Interviewer: The target is a bacterial protein containing a large polyvalent protein-associated domain, and our sequence may cover just one domain. The binder is an antibody Fv, numbered sequentially along each chain.

Target: MGIEEILQRDSKYKYMLLGRMQSDCEYYLGFGNRNQSRLWAGNEEKQIEYMKQLYNSFDEDEKPQWLSMSQILDYARQMIPSAE

Starting design: VH: EVQLLESGGGLVQPGGSLRLSCAASGFTDDYYLLSWVRQAPGKGLEWVSSINPPIDSTYYADSVKGRFTISRDNSKNTLYLQMNSLRAEDTAVYYCARHDLRLGSKSGDASVWGQGTTVTVSS VL: QAVLTQPASLSASPGASASLTCTLRSGFNVGETPIYWYQQKPGSPPQYLLRYYSDKSKQQGSGVPSRFSGSKDASANAGILLISGLQSEDEADYYCMIISSRRLVFGGGTKLTVL

This is the structural model for those sequences.
Amino acid sequence: MGIEEILQRDSKYKYMLLGRMQSDCEYYLGFGNRNQSRLWAGNEEKQIEYMKQLYNSFDEDEKPQWLSMSQILDYARQMIPSAE
Amino acid sequence: EVQLLESGGGLVQPGGSLRLSCAASGFTDDYYLLSWVRQAPGKGLEWVSSINPPIDSTYYADSVKGRFTISRDNSKNTLYLQMNSLRAEDTAVYYCARHDLRLGSKSGDASVWGQGTTVTVSS
Amino acid sequence: QAVLTQPASLSASPGASASLTCTLRSGFNVGETPIYWYQQKPGSPPQYLLRYYSDKSKQQGSGVPSRFSGSKDASANAGILLISGLQSEDEADYYCMIISSRRLVFGGGTKLTVL
Repeated sequence: MGIEEILQRDSKYKYMLLGRMQSDCEYYLGFGNRNQSRLWAGNEEKQIEYMKQLYNSFDEDEKPQWLSMSQILDYARQMIPSAE
Repeated sequence: EVQLLESGGGLVQPGGSLRLSCAASGFTDDYYLLSWVRQAPGKGLEWVSSINPPIDSTYYADSVKGRFTISRDNSKNTLYLQMNSLRAEDTAVYYCARHDLRLGSKSGDASVWGQGTTVTVSS
Repeated sequence: QAVLTQPASLSASPGASASLTCTLRSGFNVGETPIYWYQQKPGSPPQYLLRYYSDKSKQQGSGVPSRFSGSKDASANAGILLISGLQSEDEADYYCMIISSRRLVFGGGTKLTVL
């Protein structure tokens, strides 16, 4: 399922997926030893890009209180080593 | 109106176990976080554990990981905290709390707490 | 380093205003998270006062007087609880809280004395 199709789903689905993707990042950076295959999107760059788009797809009234854009960018910094 | 009532507290020896219950009423939606929060005598509020019913995921403070298990009844009316390998530092009043995960809540308080149940771990 | 920092104590006179701060650690942005505020009196459970995300997205707790209000100071990376028209009954401990990664993160609390 591509990102455009995902963004058209209801809020419950998008909440669930974004939460799963955050958990994947936490596993990747922790006990998962940076194992790319456990990321829902398949690689670090797609994972972060999909999380940004999912987060931004919520109106203010529906924004998740458990994840912020700053946190997503912090995952990117830790997961994508090209950051200087 | 959401209401929460804790039970199951008591006196227990170190190494013992207790199960806390939190009876809930008035829930009508799935966009909330259920948590246990404790307060040791004379101390501040300390988060213990959370469960997110829409995602069925659980979260624990480092101080209780591996010893405590949060769960809920499939009916969504009761929250549990199974506490094993209890220590003196687990002595506290334990509260259950519900937090609305949406900023645009249309009904009731975004944060709802029970009255607490006391756990004392002592020889 | 604590995620949320509150001053341990604050004193103010009856009728005056008290401004209680809740400062987020570097790595957190106050503009991105709602701030929850609680009042606790000795021997009682915490009482929910309000949640403030923005002027458009805020909630007063049931029965909480309008003299309690929330705001944010972006330059200080802090949430603020303002209590105007202080009364003796406002003497209490005040906690801030945020939800981060489905964890509840509390400040250490501020003891407000009304003299």

What is the site like?

Designer: It spans helices and a loop. The target's Lys12 and Met16 meet VH, while its acidic Glu60 and Asp61 and loop residues Gln65 and Trp66 lie among the VH and VL loops. All structures and binding effects here are computed predictions, with no experimental measurements behind them.

Interviewer: Is binding likely to be reinforced by VH G104H + VL E32T?

Designer: No, it is predicted to be severely undermined. VH Gly104 makes a backbone hydrogen bond with target Asp61, and VL Glu32 hydrogen-bonds to target Ser68 and Ser70. The variant cannot be placed reliably, and neither mutation can be blamed alone.

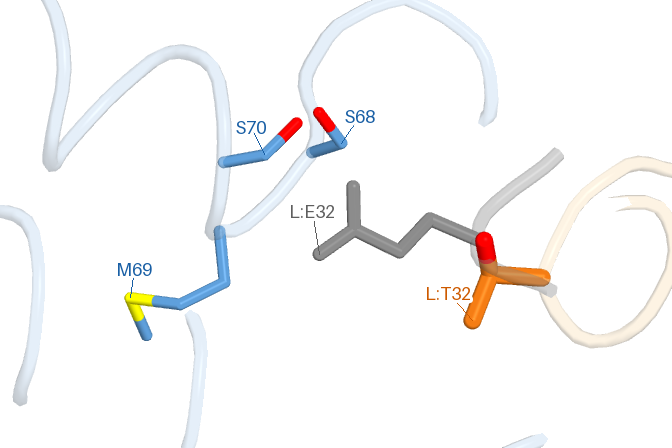
VL E32T near target Ser68, Met69 and Ser70, with the old side chain gray, the new one orange and target residues blue. These views use one predicted model apiece and draw its polar contacts as dashes; the text counts only contacts that most of the models share.

Interviewer: Following VH L103D, how does the binder compare with the start?

Designer: It is predicted to bind far worse. Leucine rests against target Asp61 and Gln65, whereas aspartate yields no dependable pose. Repulsion from the target's acidic stretch is a plausible cause.

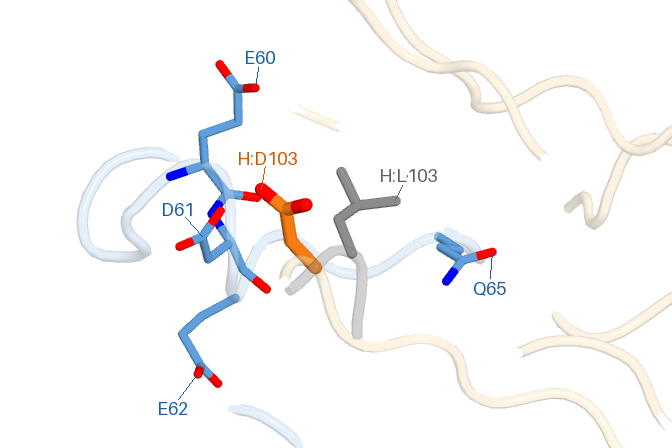
VH L103D, laid onto the earlier pose, beside target Glu60, Asp61, Glu62 and Gln65.

Interviewer: Should VH L103R + VL P34V be considered a downgrade?

Designer: No, a predicted upgrade, and it becomes the working design. Arginine trades leucine's contacts for a salt bridge with target Glu60, a hydrogen bond to Tyr55, and packing and backbone pairing with Lys63. Valine, like proline, lies against target Gln65. Complementary charge probably helps, though the mutations' contributions are not separated.

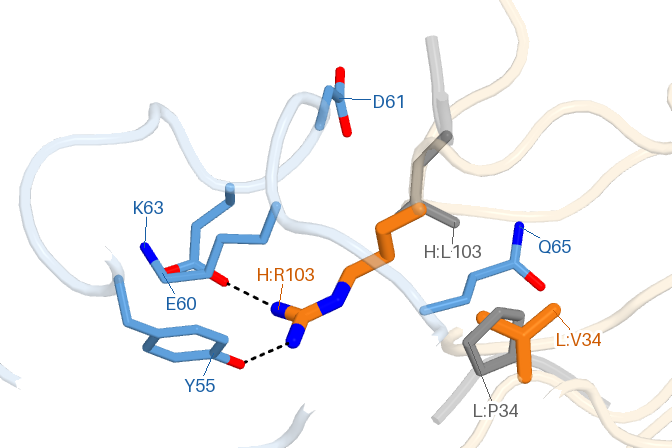
VH L103R + VL P34V with target Tyr55, Glu60, Asp61, Lys63 and Gln65.

Interviewer: Is VH D30L + VH R103W likely to strengthen the interaction?

Designer: No, it is expected to weaken it greatly. Leucine reaches target Tyr15 and Met16 but gives up the salt bridge to Lys12. Tryptophan lies along the target loop and keeps the Lys63 backbone bond, but loses Glu60 and Tyr55. Added packing apparently cannot replace those polar links.

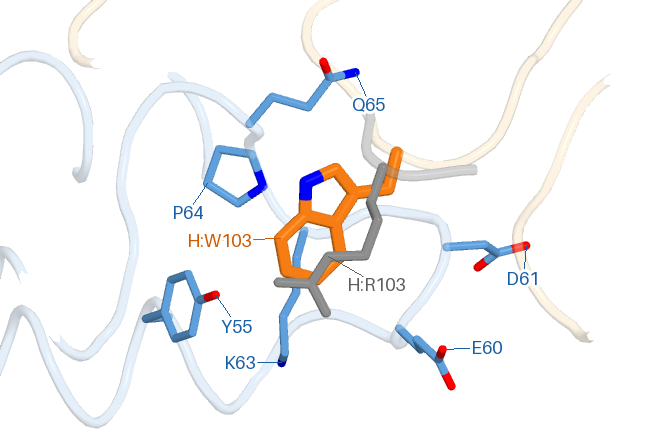
VH R103W among target Tyr55, Glu60, Asp61, Lys63, Pro64 and Gln65.

Interviewer: How does VH R103Y alone compare with the working design?

Designer: Its computed binding is worse. Tyrosine preserves the bonds to target Tyr55 and Lys63 and packs broadly, but cannot form the Glu60 salt bridge. Other contacts shift too, yet this single mutation suggests that arginine's charge matters.

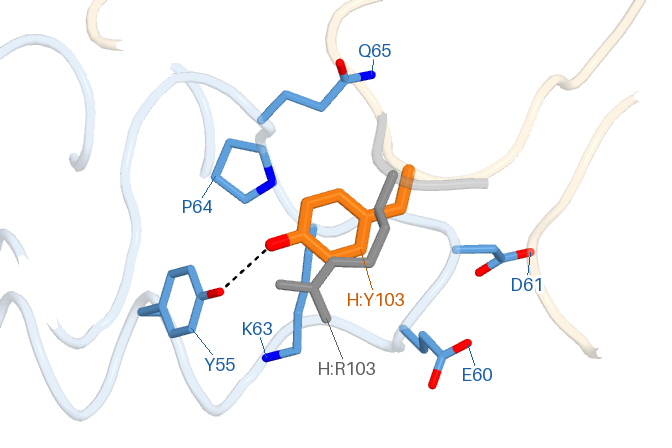
VH R103Y among target Tyr55, Glu60, Asp61, Lys63, Pro64 and Gln65.

Interviewer: Would VH R103D + VL R102W count as a downgrade?

Designer: Yes, a predicted downgrade. Aspartate loses arginine's network and merely sits against target Asp61, acid beside acid. VL Trp102 keeps contact with target Trp66 and adds a hydrogen bond to Gln22, which seemingly does not compensate.

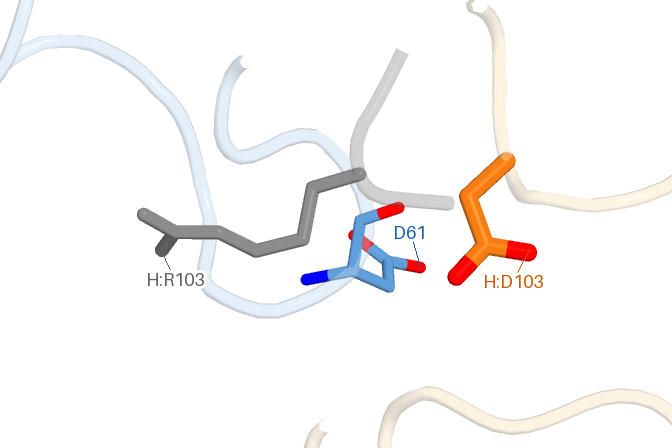
VH R103D beside target Asp61, with the old binder laid onto the new pose.

Interviewer: Is the interaction likely to be reinforced by VH G104K + VL I99T?

Designer: No, it is modelled as far weaker. Lysine retains the backbone bond with target Asp61 and adds packing there, while threonine exchanges packing against target Gln65 for a hydrogen bond. These contacts do not explain so large a drop.

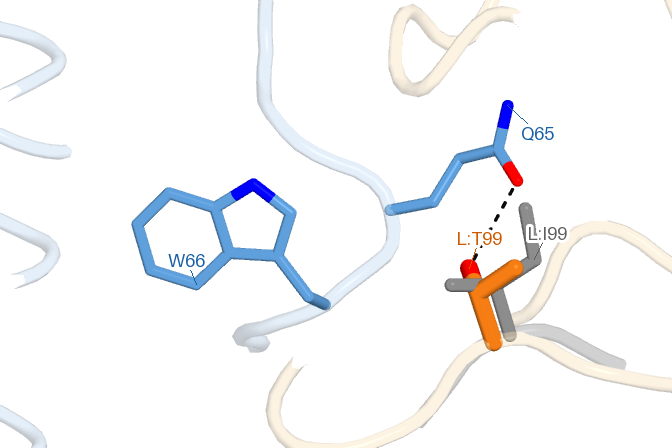
VL I99T beside target Gln65 and Trp66.

Interviewer: Following VL S57I, how does the binder compare?

Designer: It is predicted to bind better, so the mutation joins the working design. In CDR-L2, serine only grazes target Asp61, whereas isoleucine settles against both Glu60 and Asp61. Even acidic residues offer carbon surface, which the larger side chain presumably covers.

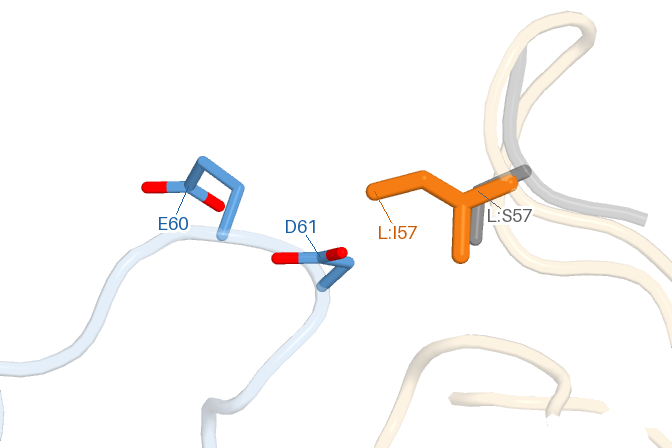
VL S57I beside target Glu60 and Asp61.

Interviewer: Is VL R102L a step down from that?

Designer: No, essentially a lateral move in the predictions, and it is not kept. Leucine leans on target Trp66 as arginine does, suggesting that this contact needs no charge.

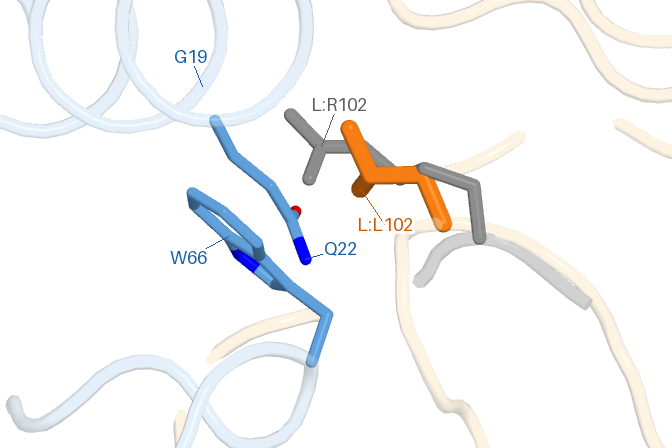
VL R102L with target Gly19, Gln22 and Trp66.

Interviewer: Is VH G104R likely to reinforce binding?

Designer: No, predicted binding is left about as is, and glycine stays. Arginine keeps the backbone bond to target Asp61 and adds packing and a salt bridge there. A long side chain fits, but the cost of ordering and desolvating it may cancel the gain.

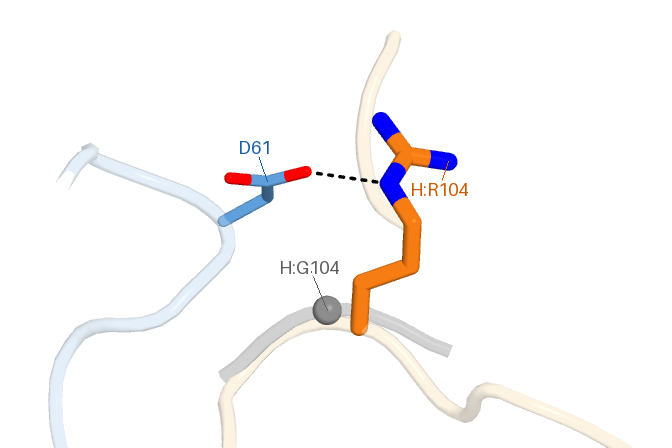
VH G104R beside target Asp61.

Interviewer: How does the binder fare after VL S100E?

Designer: It is expected to bind comparably, and the working design stands. Serine brushes target Trp66 and Gln71, and glutamate brushes only Gln71. This side chain appears peripheral.

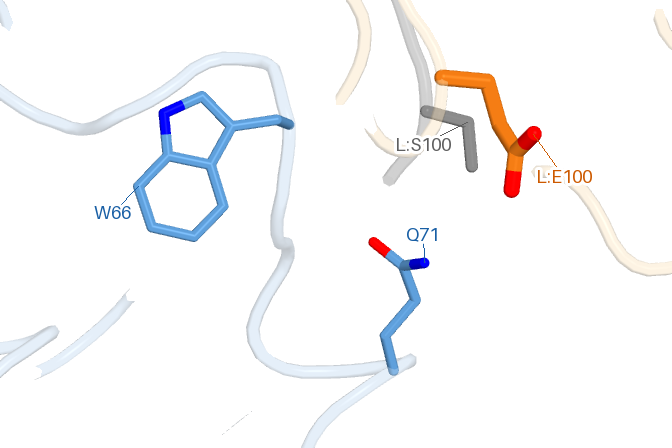
VL S100E near target Trp66 and Gln71.

Interviewer: Should we consider VL R51Y + VL I99Q a downgrade?

Designer: No, it is computed as a sideways move, and neither is retained. The framework arginine hardly reaches target Gln65, and tyrosine makes no lasting contact. Glutamine adds a hydrogen bond to Gln65 but loses isoleucine's contact with target Trp66, possibly an even trade.

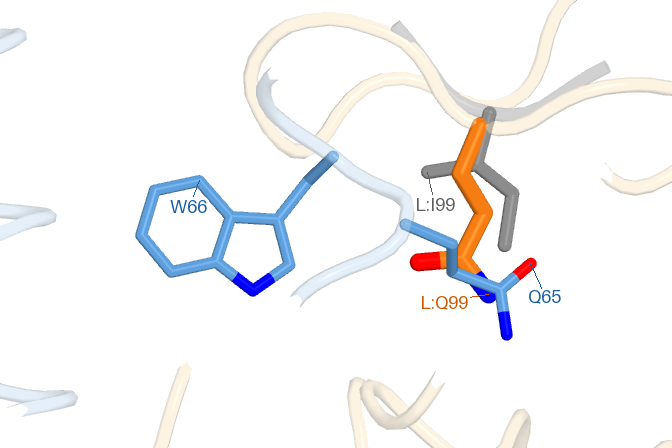
VL I99Q beside target Gln65 and Trp66.

Interviewer: Would VH P54L + VL I99N be likely to strengthen the interaction?

Designer: No, little change is predicted, and neither carries forward. Leucine extends proline's contact with target Met16 to Lys12 and Tyr15. Asparagine stays against target Gln65 but leaves Trp66. The effects may offset each other, or both may be small.

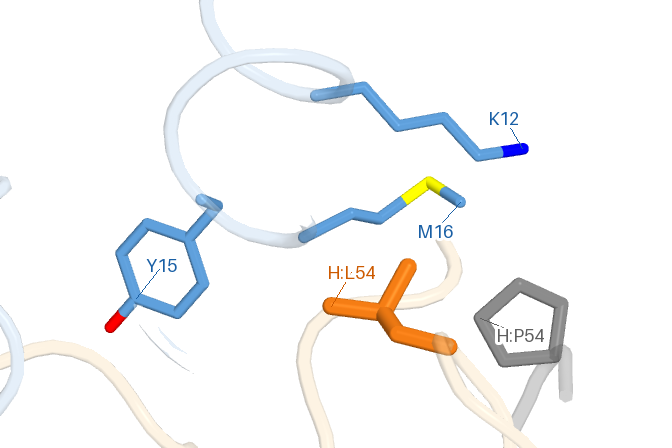
VH P54L with target Lys12, Tyr15 and Met16.

Interviewer: Following VL S100T, how does binding compare?

Designer: It is modelled as comparable, so serine remains. Threonine just skims target Gln71 and loses the faint Trp66 contact, again suggesting a marginal position.

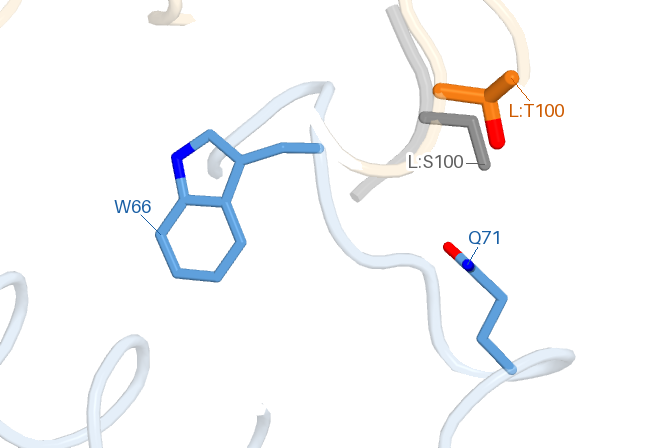
VL S100T near target Trp66 and Gln71.

Interviewer: Is VH N52F + VL T33Y a downgrade from the working design?

Designer: No, a predicted upgrade, and both are kept. Neither original residue touches the target consistently. Phenylalanine now packs against target Trp66, and tyrosine lightly meets Ser68. Nearby, VH Pro54 and Ile55 gain contacts with target Tyr15 and Gly19, while CDR-L3 loses contacts with Trp66. Aromatic packing may drive the gain, but neither mutation is tested alone.

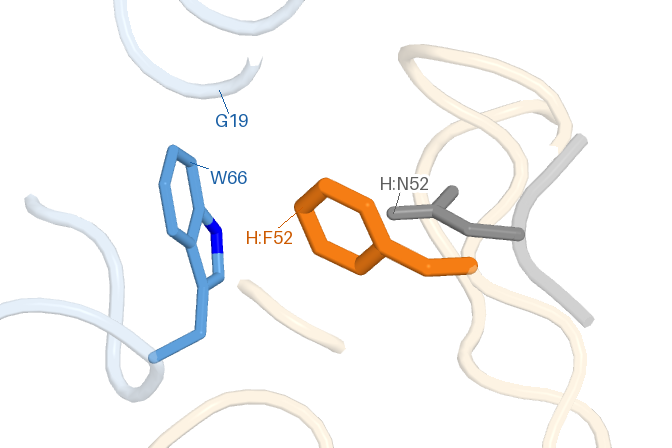
VH N52F with target Gly19 and Trp66.

Interviewer: Which design comes out best overall?

Designer: The one carrying VH N52F + VH L103R + VL T33Y + VL P34V + VL S57I. It is predicted to bind far better than the start, with a confidently modelled interface.

Its sequence: VH: EVQLLESGGGLVQPGGSLRLSCAASGFTDDYYLLSWVRQAPGKGLEWVSSIFPPIDSTYYADSVKGRFTISRDNSKNTLYLQMNSLRAEDTAVYYCARHDLRRGSKSGDASVWGQGTTVTVSS VL: QAVLTQPASLSASPGASASLTCTLRSGFNVGEYVIYWYQQKPGSPPQYLLRYYSDKIKQQGSGVPSRFSGSKDASANAGILLISGLQSEDEADYYCMIISSRRLVFGGGTKLTVL

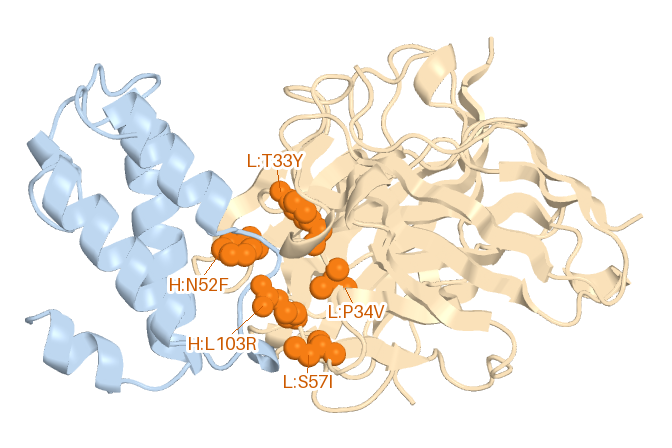
The whole final complex, with the target pale blue, the binder pale orange and side chains that differ from the start as orange spheres.

Interviewer: What does this target want from a binder?

Designer: At the target's acidic stretch, the predictions favor arginine at VH 103, reaching Glu60 and Tyr55, and hydrophobic isoleucine at VL 57, covering Glu60 and Asp61. They also favor the aromatic combination of VH Phe52, against target Trp66, and VL Tyr33. Target Gln65 is held by the CDR-H3 backbone, a hydrogen bond from VL Tyr36, and packing from VL Val34 and Ile99.

They support keeping VH Asp30 opposite target Lys12 and VL Glu32 beside target Ser70, though that evidence comes from paired mutations. VL 100 and 102 appear more forgiving. They disfavor an acid at VH 103, an aromatic ring in place of its arginine, and the combinations VH G104H + VL E32T and VH G104K + VL I99T.